Redesigning a minibinder for a DUF4145 domain-containing protein

The target was a DUF4145 domain-containing protein from Pseudomonadota: MYNPVTVTTYPMPDKSNDRPDWIWDLSSIDPQLATILTQTYDAKSTGALILAAVGLRTALDRATEFLKIDPGLSLEKKVDVLKSNGFIGETEAIVLATVANAGNAAAHRGWSPNEPEFRELLTALEQFVARTVVSGKSVYEIAKRIPPRHPRPGKALPE

The starting design was a 63-residue minibinder: SEPTIAELEEMLADELEWMAKGRRHLKKAKDPETREFNEDELRKTKAVVDALREAIREKEAAQ

Predicted complex (target, then binder):
Amino acid sequence: MYNPVTVTTYPMPDKSNDRPDWIWDLSSIDPQLATILTQTYDAKSTGALILAAVGLRTALDRATEFLKIDPGLSLEKKVDVLKSNGFIGETEAIVLATVANAGNAAAHRGWSPNEPEFRELLTALEQFVARTVVSGKSVYEIAKRIPPRHPRPGKALPE
Amino acid sequence: SEPTIAELEEMLADELEWMAKGRRHLKKAKDPETREFNEDELRKTKAVVDALREAIREKEAAQ
């Protein structure tokens, strides 16, 4: 008697919906965040926008844990902290707060953004993760190698 | 609407590039959780490649 073989097929990807190249780099930094993002893309590709919106919120929350934001805070408060700590400006804070609110609405009220709205929120989340989680490690290593500068006579640094 | 052969070939090229990137990262990955993610994602990617190749073959045969 042979064991049955399970054949898994995936929906055909939307030709306009590219995964970011840095997902593989992210998997070496935070494989759980990489998993959350790939599941979010899978939900989007099947048209499951409620689940995809929950995925965006979950990814944002995971990224805040990577950045050491207090896990006891609501996600909305965590976004406020990101702004206060200088990780994000006011415009990005508004968009990430919208990610948090949309995911909450999806999870608790069954609401979802339409496809263009989802794309805007996804792009903002992708840019945030790429900048703060993926690029932060390599920039830190570059900073260690920059030679110290020498003060120049007659120049003063602004205060 | 159904994708054209050209659209399917573009999807296939994208998926092959994705697979190549994943194979390179798996070669360097030492952490078990990272390796598990890469292996699982590569398995899914190969299934999509196989499905795209079959879809292209079917459309070519219908022309």

The site combined a target loop, running from Tyr10 to Asp21, with a helical surface from Ile23 to Asp42. The binder's first helix faced the loop and target Ile23 to Asp25, while its second lay mostly along the helical surface. All structures and outcomes here are computed predictions, and none was tested by experiment. Each step applied one or two swaps to the incumbent, the best binder so far, and only an improvement was carried forward.

The Met11Gly swap seemed to do nothing for predicted binding. This first-helix methionine had only grazed target Pro13 and Lys15, so there was probably little to lose. Glycine kept no lasting contact, although binder Glu2 gained a hydrogen bond and packing with target Tyr10.

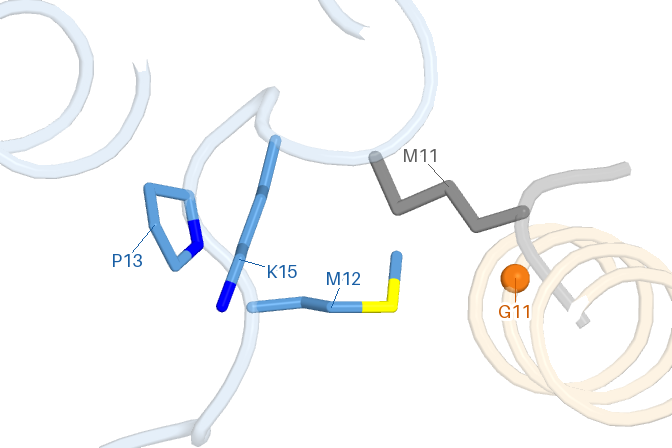
Met11Gly is shown with the old side chain in gray, the new residue in orange, and target Met12, Pro13 and Lys15 in blue. Dashes in these pictures mark polar contacts in a single prediction; a bond that most other predictions lack is treated as absent in the text.

Phe37Met left the design binding far less tightly in the prediction. From the second helix, phenylalanine had rested against target Ile23, Trp24, Ser27, Ala34, Thr35 and Thr38, and with methionine the binder could not be placed reliably. A flexible chain, though hydrophobic, presumably could not cover this patch as a broad, rigid ring did.

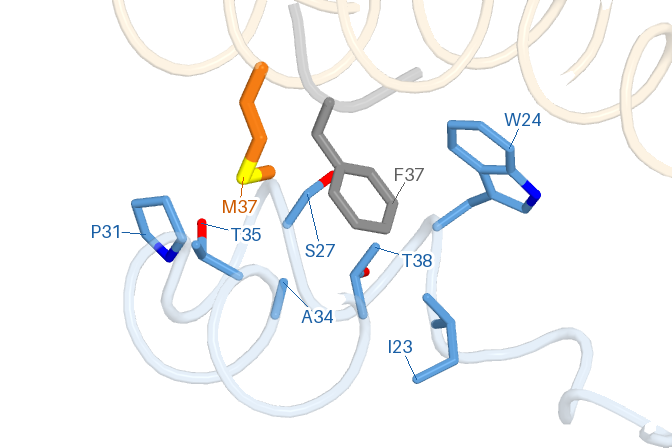
Phe37Met is shown with target Ile23, Trp24, Ser27, Ala34, Thr35 and Thr38.

The call for Leu8Phe was that predicted binding stayed flat. Leucine, in the first helix, had brushed target Met12, and the larger ring found no stable partner.

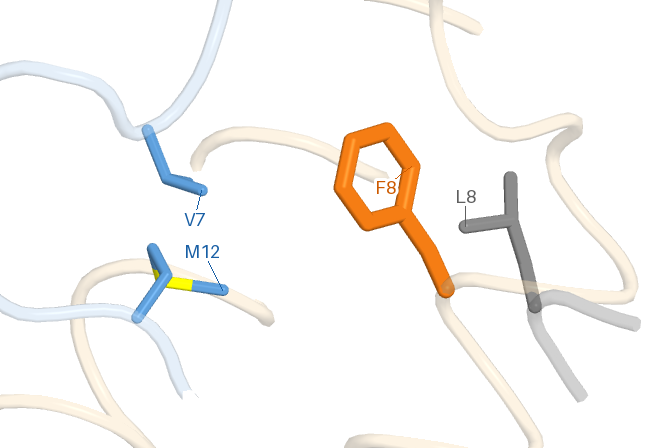
Leu8Phe appears with target Val7 and Met12.

Introducing Trp18Val brought a large decline in modelled binding. The first-helix tryptophan had lain against target Arg19, Ile23 and Trp24, whereas the variant had no dependable binding position. Valine is much smaller and less suited to helices, and it probably could not span those residues.

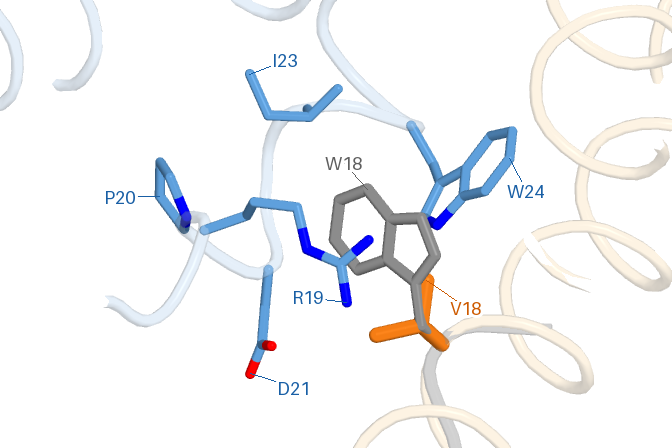
Trp18Val is laid onto the earlier design's pose, with target Arg19, Pro20, Asp21, Ile23 and Trp24.

The Glu15Pro change appeared to hurt predicted binding. Glutamate had formed a salt bridge from the first helix to target Arg19, and proline made no regular contact, though binder Lys21 gained packing against target Asp21. Either the lost charge pair or proline's tendency to disrupt helices could have been responsible.

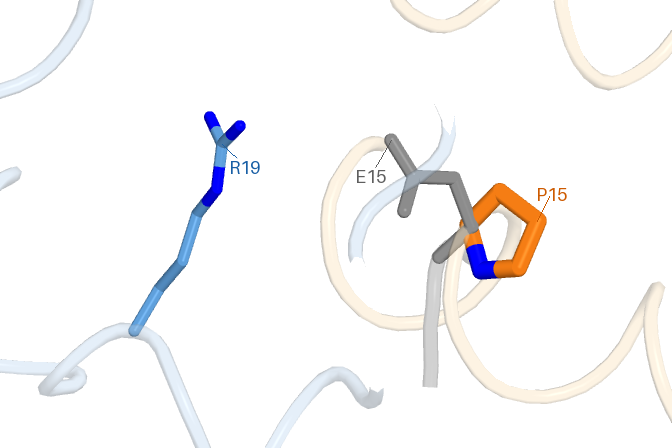
Glu15Pro is shown with target Arg19.

Gly22Pro/Glu33Ile was predicted to leave the binder holding on much more weakly. Gly22, in the first helix, had just reached target Trp24, and Glu33, in the second, had leaned on target Pro31. The variant gave no trustworthy arrangement. A proline within a helix was a plausible cause, but neither swap was tried alone.

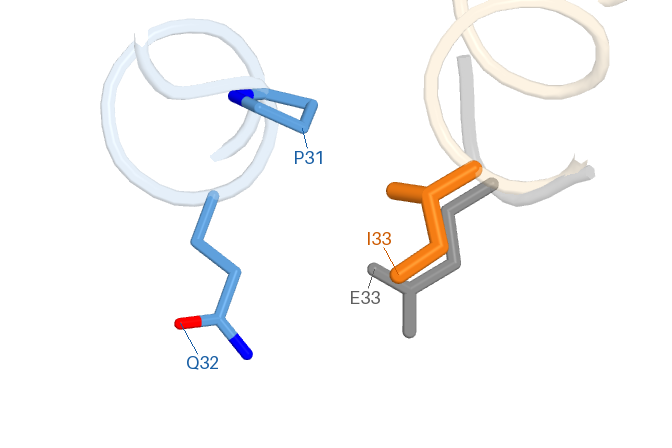
Glu33Ile appears with target Pro31 and Gln32.

For Glu15Gln, the call was that computed binding went down. Glutamine kept glutamate's size without its charge, and the salt bridge gave way to faint contact with target Pro13 and Arg19. Because glutamine suits helices, this suggested that losing a firm link to the loop was costly in itself.

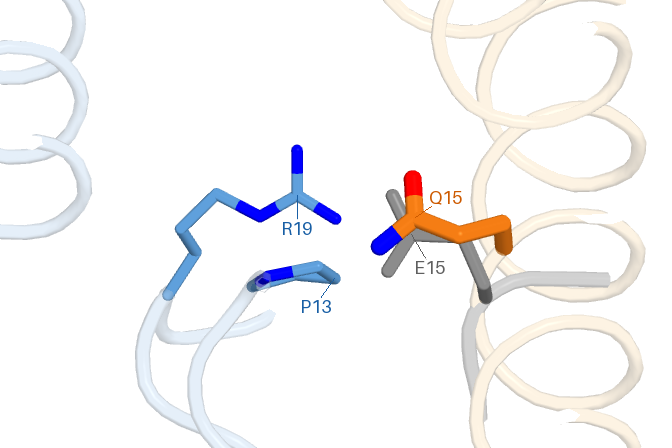
Glu15Gln is shown with target Pro13 and Arg19.

With Glu15Ala/Phe37Met came a steep fall in predicted binding. The pair removed both the bridge to target Arg19 and the ring on the helical surface, and the binder's placement became uncertain. Phe37Met alone had already caused a large drop, so alanine's share could not be judged.

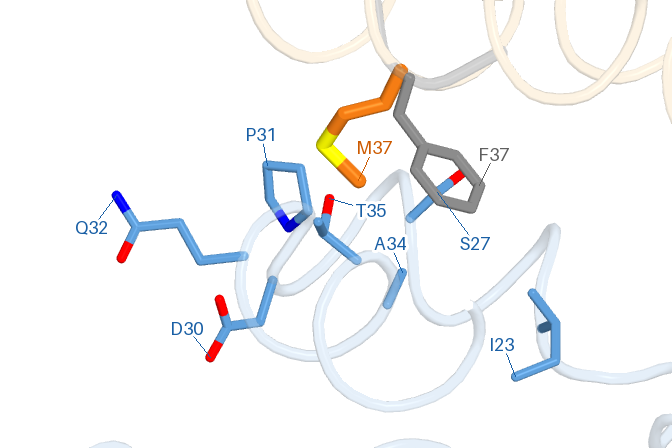
Phe37Met is laid onto the earlier design's pose, with target Ile23, Ser27, Pro31, Ala34 and Thr35.

The Thr34Ser swap seemed to make no difference to modelled binding. Serine preserved the second helix's hydrogen bond to the backbone of target Ser27 but lost threonine's packing against Ser27 and Ser28. Other contacts came and went, but the hydroxyl common to both residues appeared to be enough here.

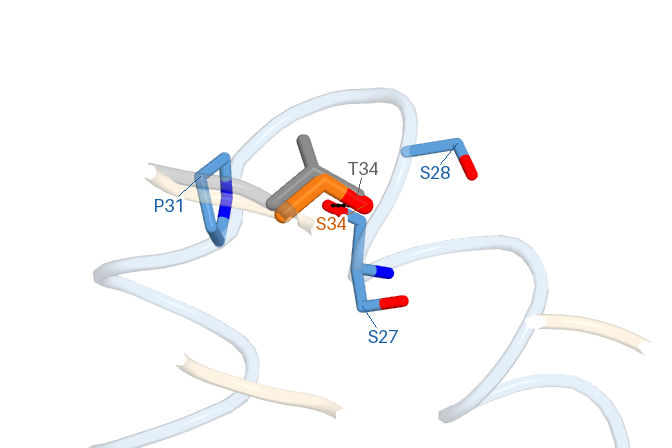
Thr34Ser appears with target Ser27, Ser28 and Pro31.

Glu7Gln/Trp18Leu left the binder with a far weaker predicted hold. Glu7, in the first helix, had no regular target partner, while binder Trp18 had covered target Arg19, Ile23 and Trp24. No convincing complex emerged for the variant. The earlier valine result pointed to the loss of the aromatic ring, although this step could not separate the two swaps.

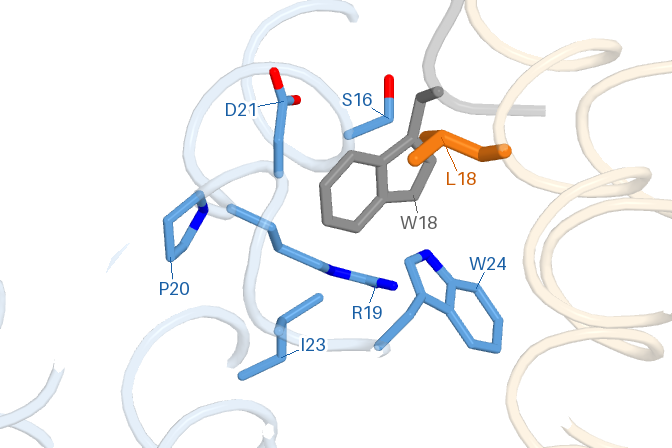
Trp18Leu is shown with target Arg19, Pro20, Asp21, Ile23 and Trp24.

The call for Glu15Arg was that predicted binding went up, and this design became the incumbent. In place of the bridge to target Arg19, arginine hydrogen-bonded to the backbone of target Asp14 and lay against target Asn17. Elsewhere, binder Lys21 gained packing with target Asp21, while binder Lys44 came close to the similarly charged target Arg19. Read alongside proline and glutamine, this suggested that position 15 needed a firm polar attachment to the loop, which either charge could supply. Arginine's long reach and hydrogen-bond donors are well suited to backbone carbonyls.

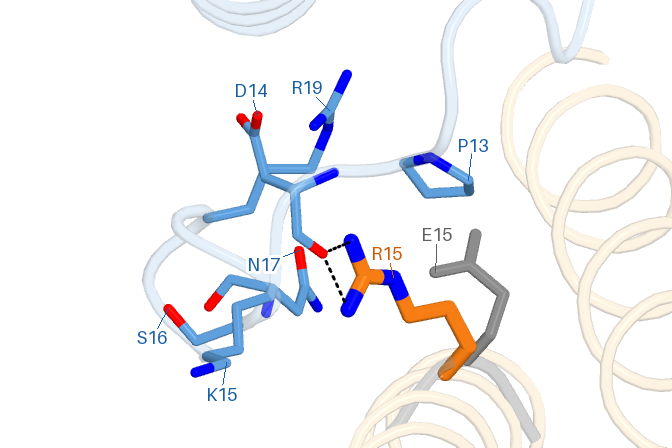
Glu15Arg appears with target Asp14, Ser16, Asn17 and Arg19.

Introducing Arg43Lys produced no real shift in computed binding. This second-helix position kept its positive charge, and neither side chain consistently reached the target.

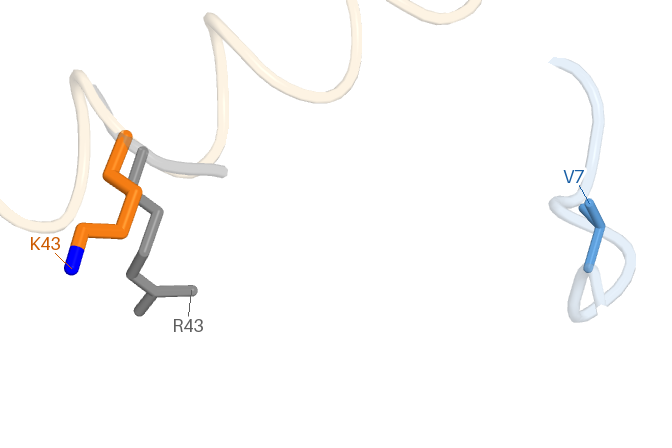
Arg43Lys is shown with target Val7.

The Lys44Gly swap seemed to have little effect on predicted binding. It removed a salt bridge from the second helix to target Asp42, but also the close approach to the positive target Arg19, so attraction and repulsion may have roughly cancelled. Binder Trp18 lost a backbone hydrogen bond to target Trp24, while binder Asp14 gained packing with target Ser16.

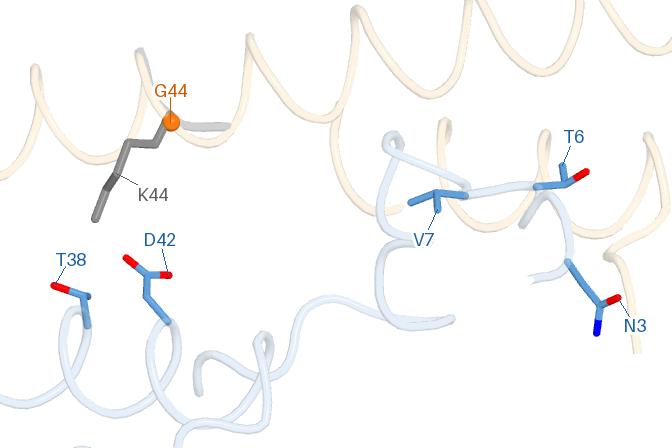
Lys44Gly appears with target Val7, Thr38 and Asp42.

Trp18Tyr left the design binding more tightly in the prediction, and it joined Arg15 in the incumbent. Tyrosine kept the packing against target Arg19, Ile23 and Trp24 and the backbone hydrogen bond to Trp24. It gave up the contacts that tryptophan had by then made with target Pro20 and Asp21, and binder Lys21 also lost its packing with that aspartate. The contacts therefore did not explain the gain. Together with valine and leucine, the result suggested that this position favored an aromatic ring, though not necessarily the largest.

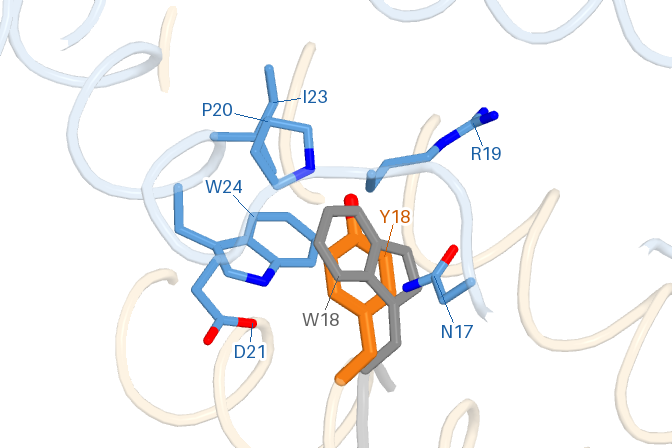
Trp18Tyr is shown with target Arg19, Pro20, Asp21, Ile23 and Trp24.

For Asn38Gln/Glu58Arg, the call was that modelled binding rose, and both second-helix swaps were carried forward. Like asparagine, glutamine rested on target Trp24 and hydrogen-bonded to target Ser27, while position 58 had no persistent contact before or after. Binder Lys21 gained a hydrogen bond to the backbone of target Asp21, and binder Phe37 lost touch with target Ile23. Glutamine's extra length and greater helix preference may have helped, as may the charge reversal at 58, but neither swap could be credited alone.

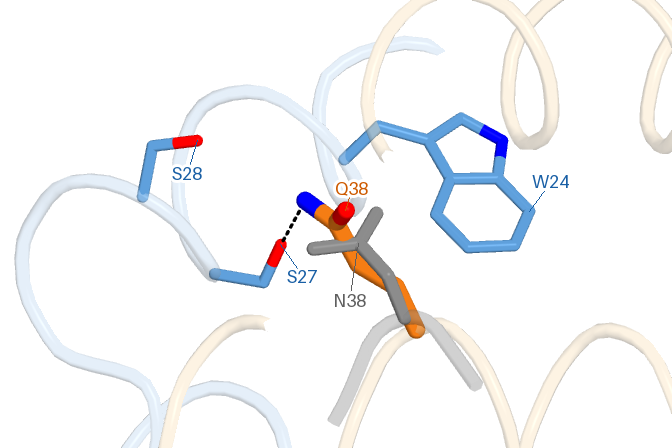
Asn38Gln appears with target Trp24, Ser27 and Ser28.

Putting in Arg58Lys gave no appreciable change in predicted binding. Both residues were positive and neither settled against the target, so the choice between them seemed unimportant. The incumbent kept arginine.

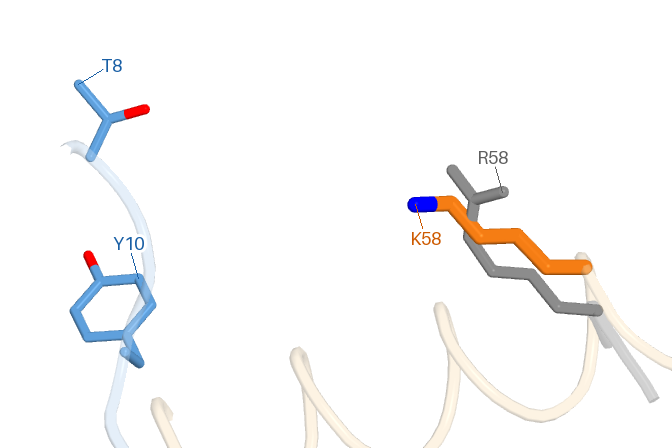
Arg58Lys is shown with target Thr8 and Tyr10.

The Asp14Thr swap appeared neither to help nor to hurt computed binding. In the binder's first helix, aspartate had skimmed target Asn17, and threonine sat more fully against it. Binder Thr34 meanwhile lost its packing with target Ser28, perhaps offsetting that gain.

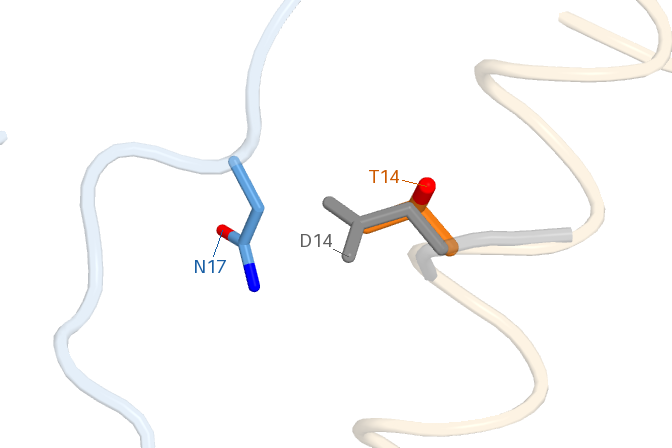
Asp14Thr appears with target Asn17.

Lys44Ser was predicted to leave the design binding about as tightly as before. Like glycine, serine gave up both the bridge to target Asp42 and the proximity to target Arg19, again suggesting that lysine contributed little overall. Binder Arg15 also lost its hydrogen bond to the backbone of target Asp14, so arginine's benefit probably did not rest on that bond alone.

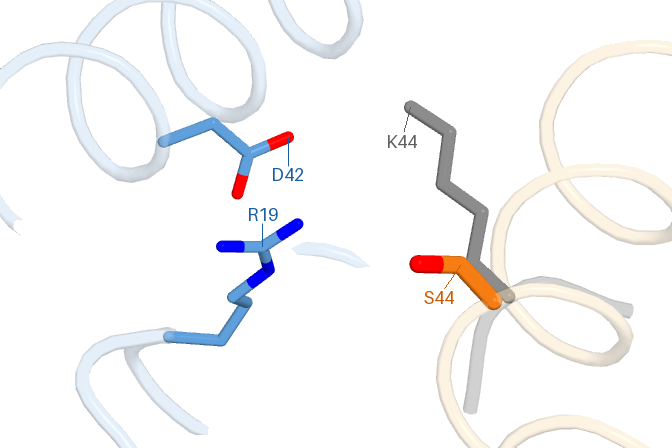
Lys44Ser is shown with target Arg19 and Asp42.

The call for Ser1Ala was that modelled binding stayed level. Serine, in the loop at the start of the binder, had no fixed partner, and alanine made only glancing contact with target Lys15, presumably too little to matter.

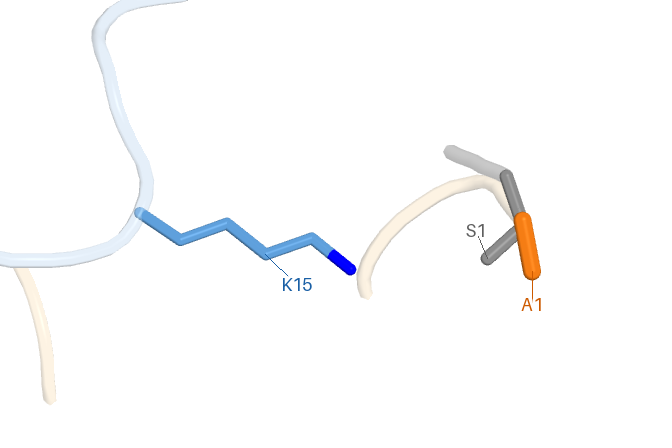
Ser1Ala appears with target Lys15.

The best design overall carried Glu15Arg/Trp18Tyr/Asn38Gln/Glu58Arg. It was predicted to bind far better than the starting design, with a confidently modelled interface. Its sequence was: SEPTIAELEEMLADRLEYMAKGRRHLKKAKDPETREFQEDELRKTKAVVDALREAIRRKEAAQ

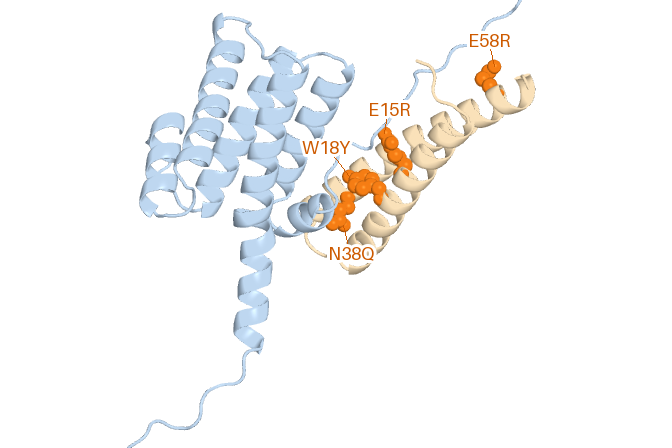
The whole final complex is shown with the target in pale blue, the binder in pale orange, and the side chains that differ from the start as orange spheres.

The predictions favored a binder with two aromatic rings beside target Trp24. At binder position 18, tyrosine did better than tryptophan and also covered target Arg19 and Ile23. At position 37, phenylalanine extended over target Ser27, Ala34, Thr35 and Thr38. Binder Lys21, His25, Gln38, Glu41 and Leu42 completed the packing around the target's tryptophan, although none of these was tested alone.

Around that core, the predictions favored polar attachments. Arginine was the best residue tried at binder position 15, where it reached the backbone of target Asp14 and Ser16 in the final model. Either threonine or serine served at 34, bonding to the backbone of target Ser27, and glutamine at 38 was favored together with arginine at 58. Binder positions 1, 8, 11, 14, 43 and 44 tolerated the swaps tried, even where a salt bridge was lost. What the predictions argued against was replacing either ring with a nonaromatic chain, leaving position 15 without a firm link to the loop and, less certainly, putting proline in the first helix.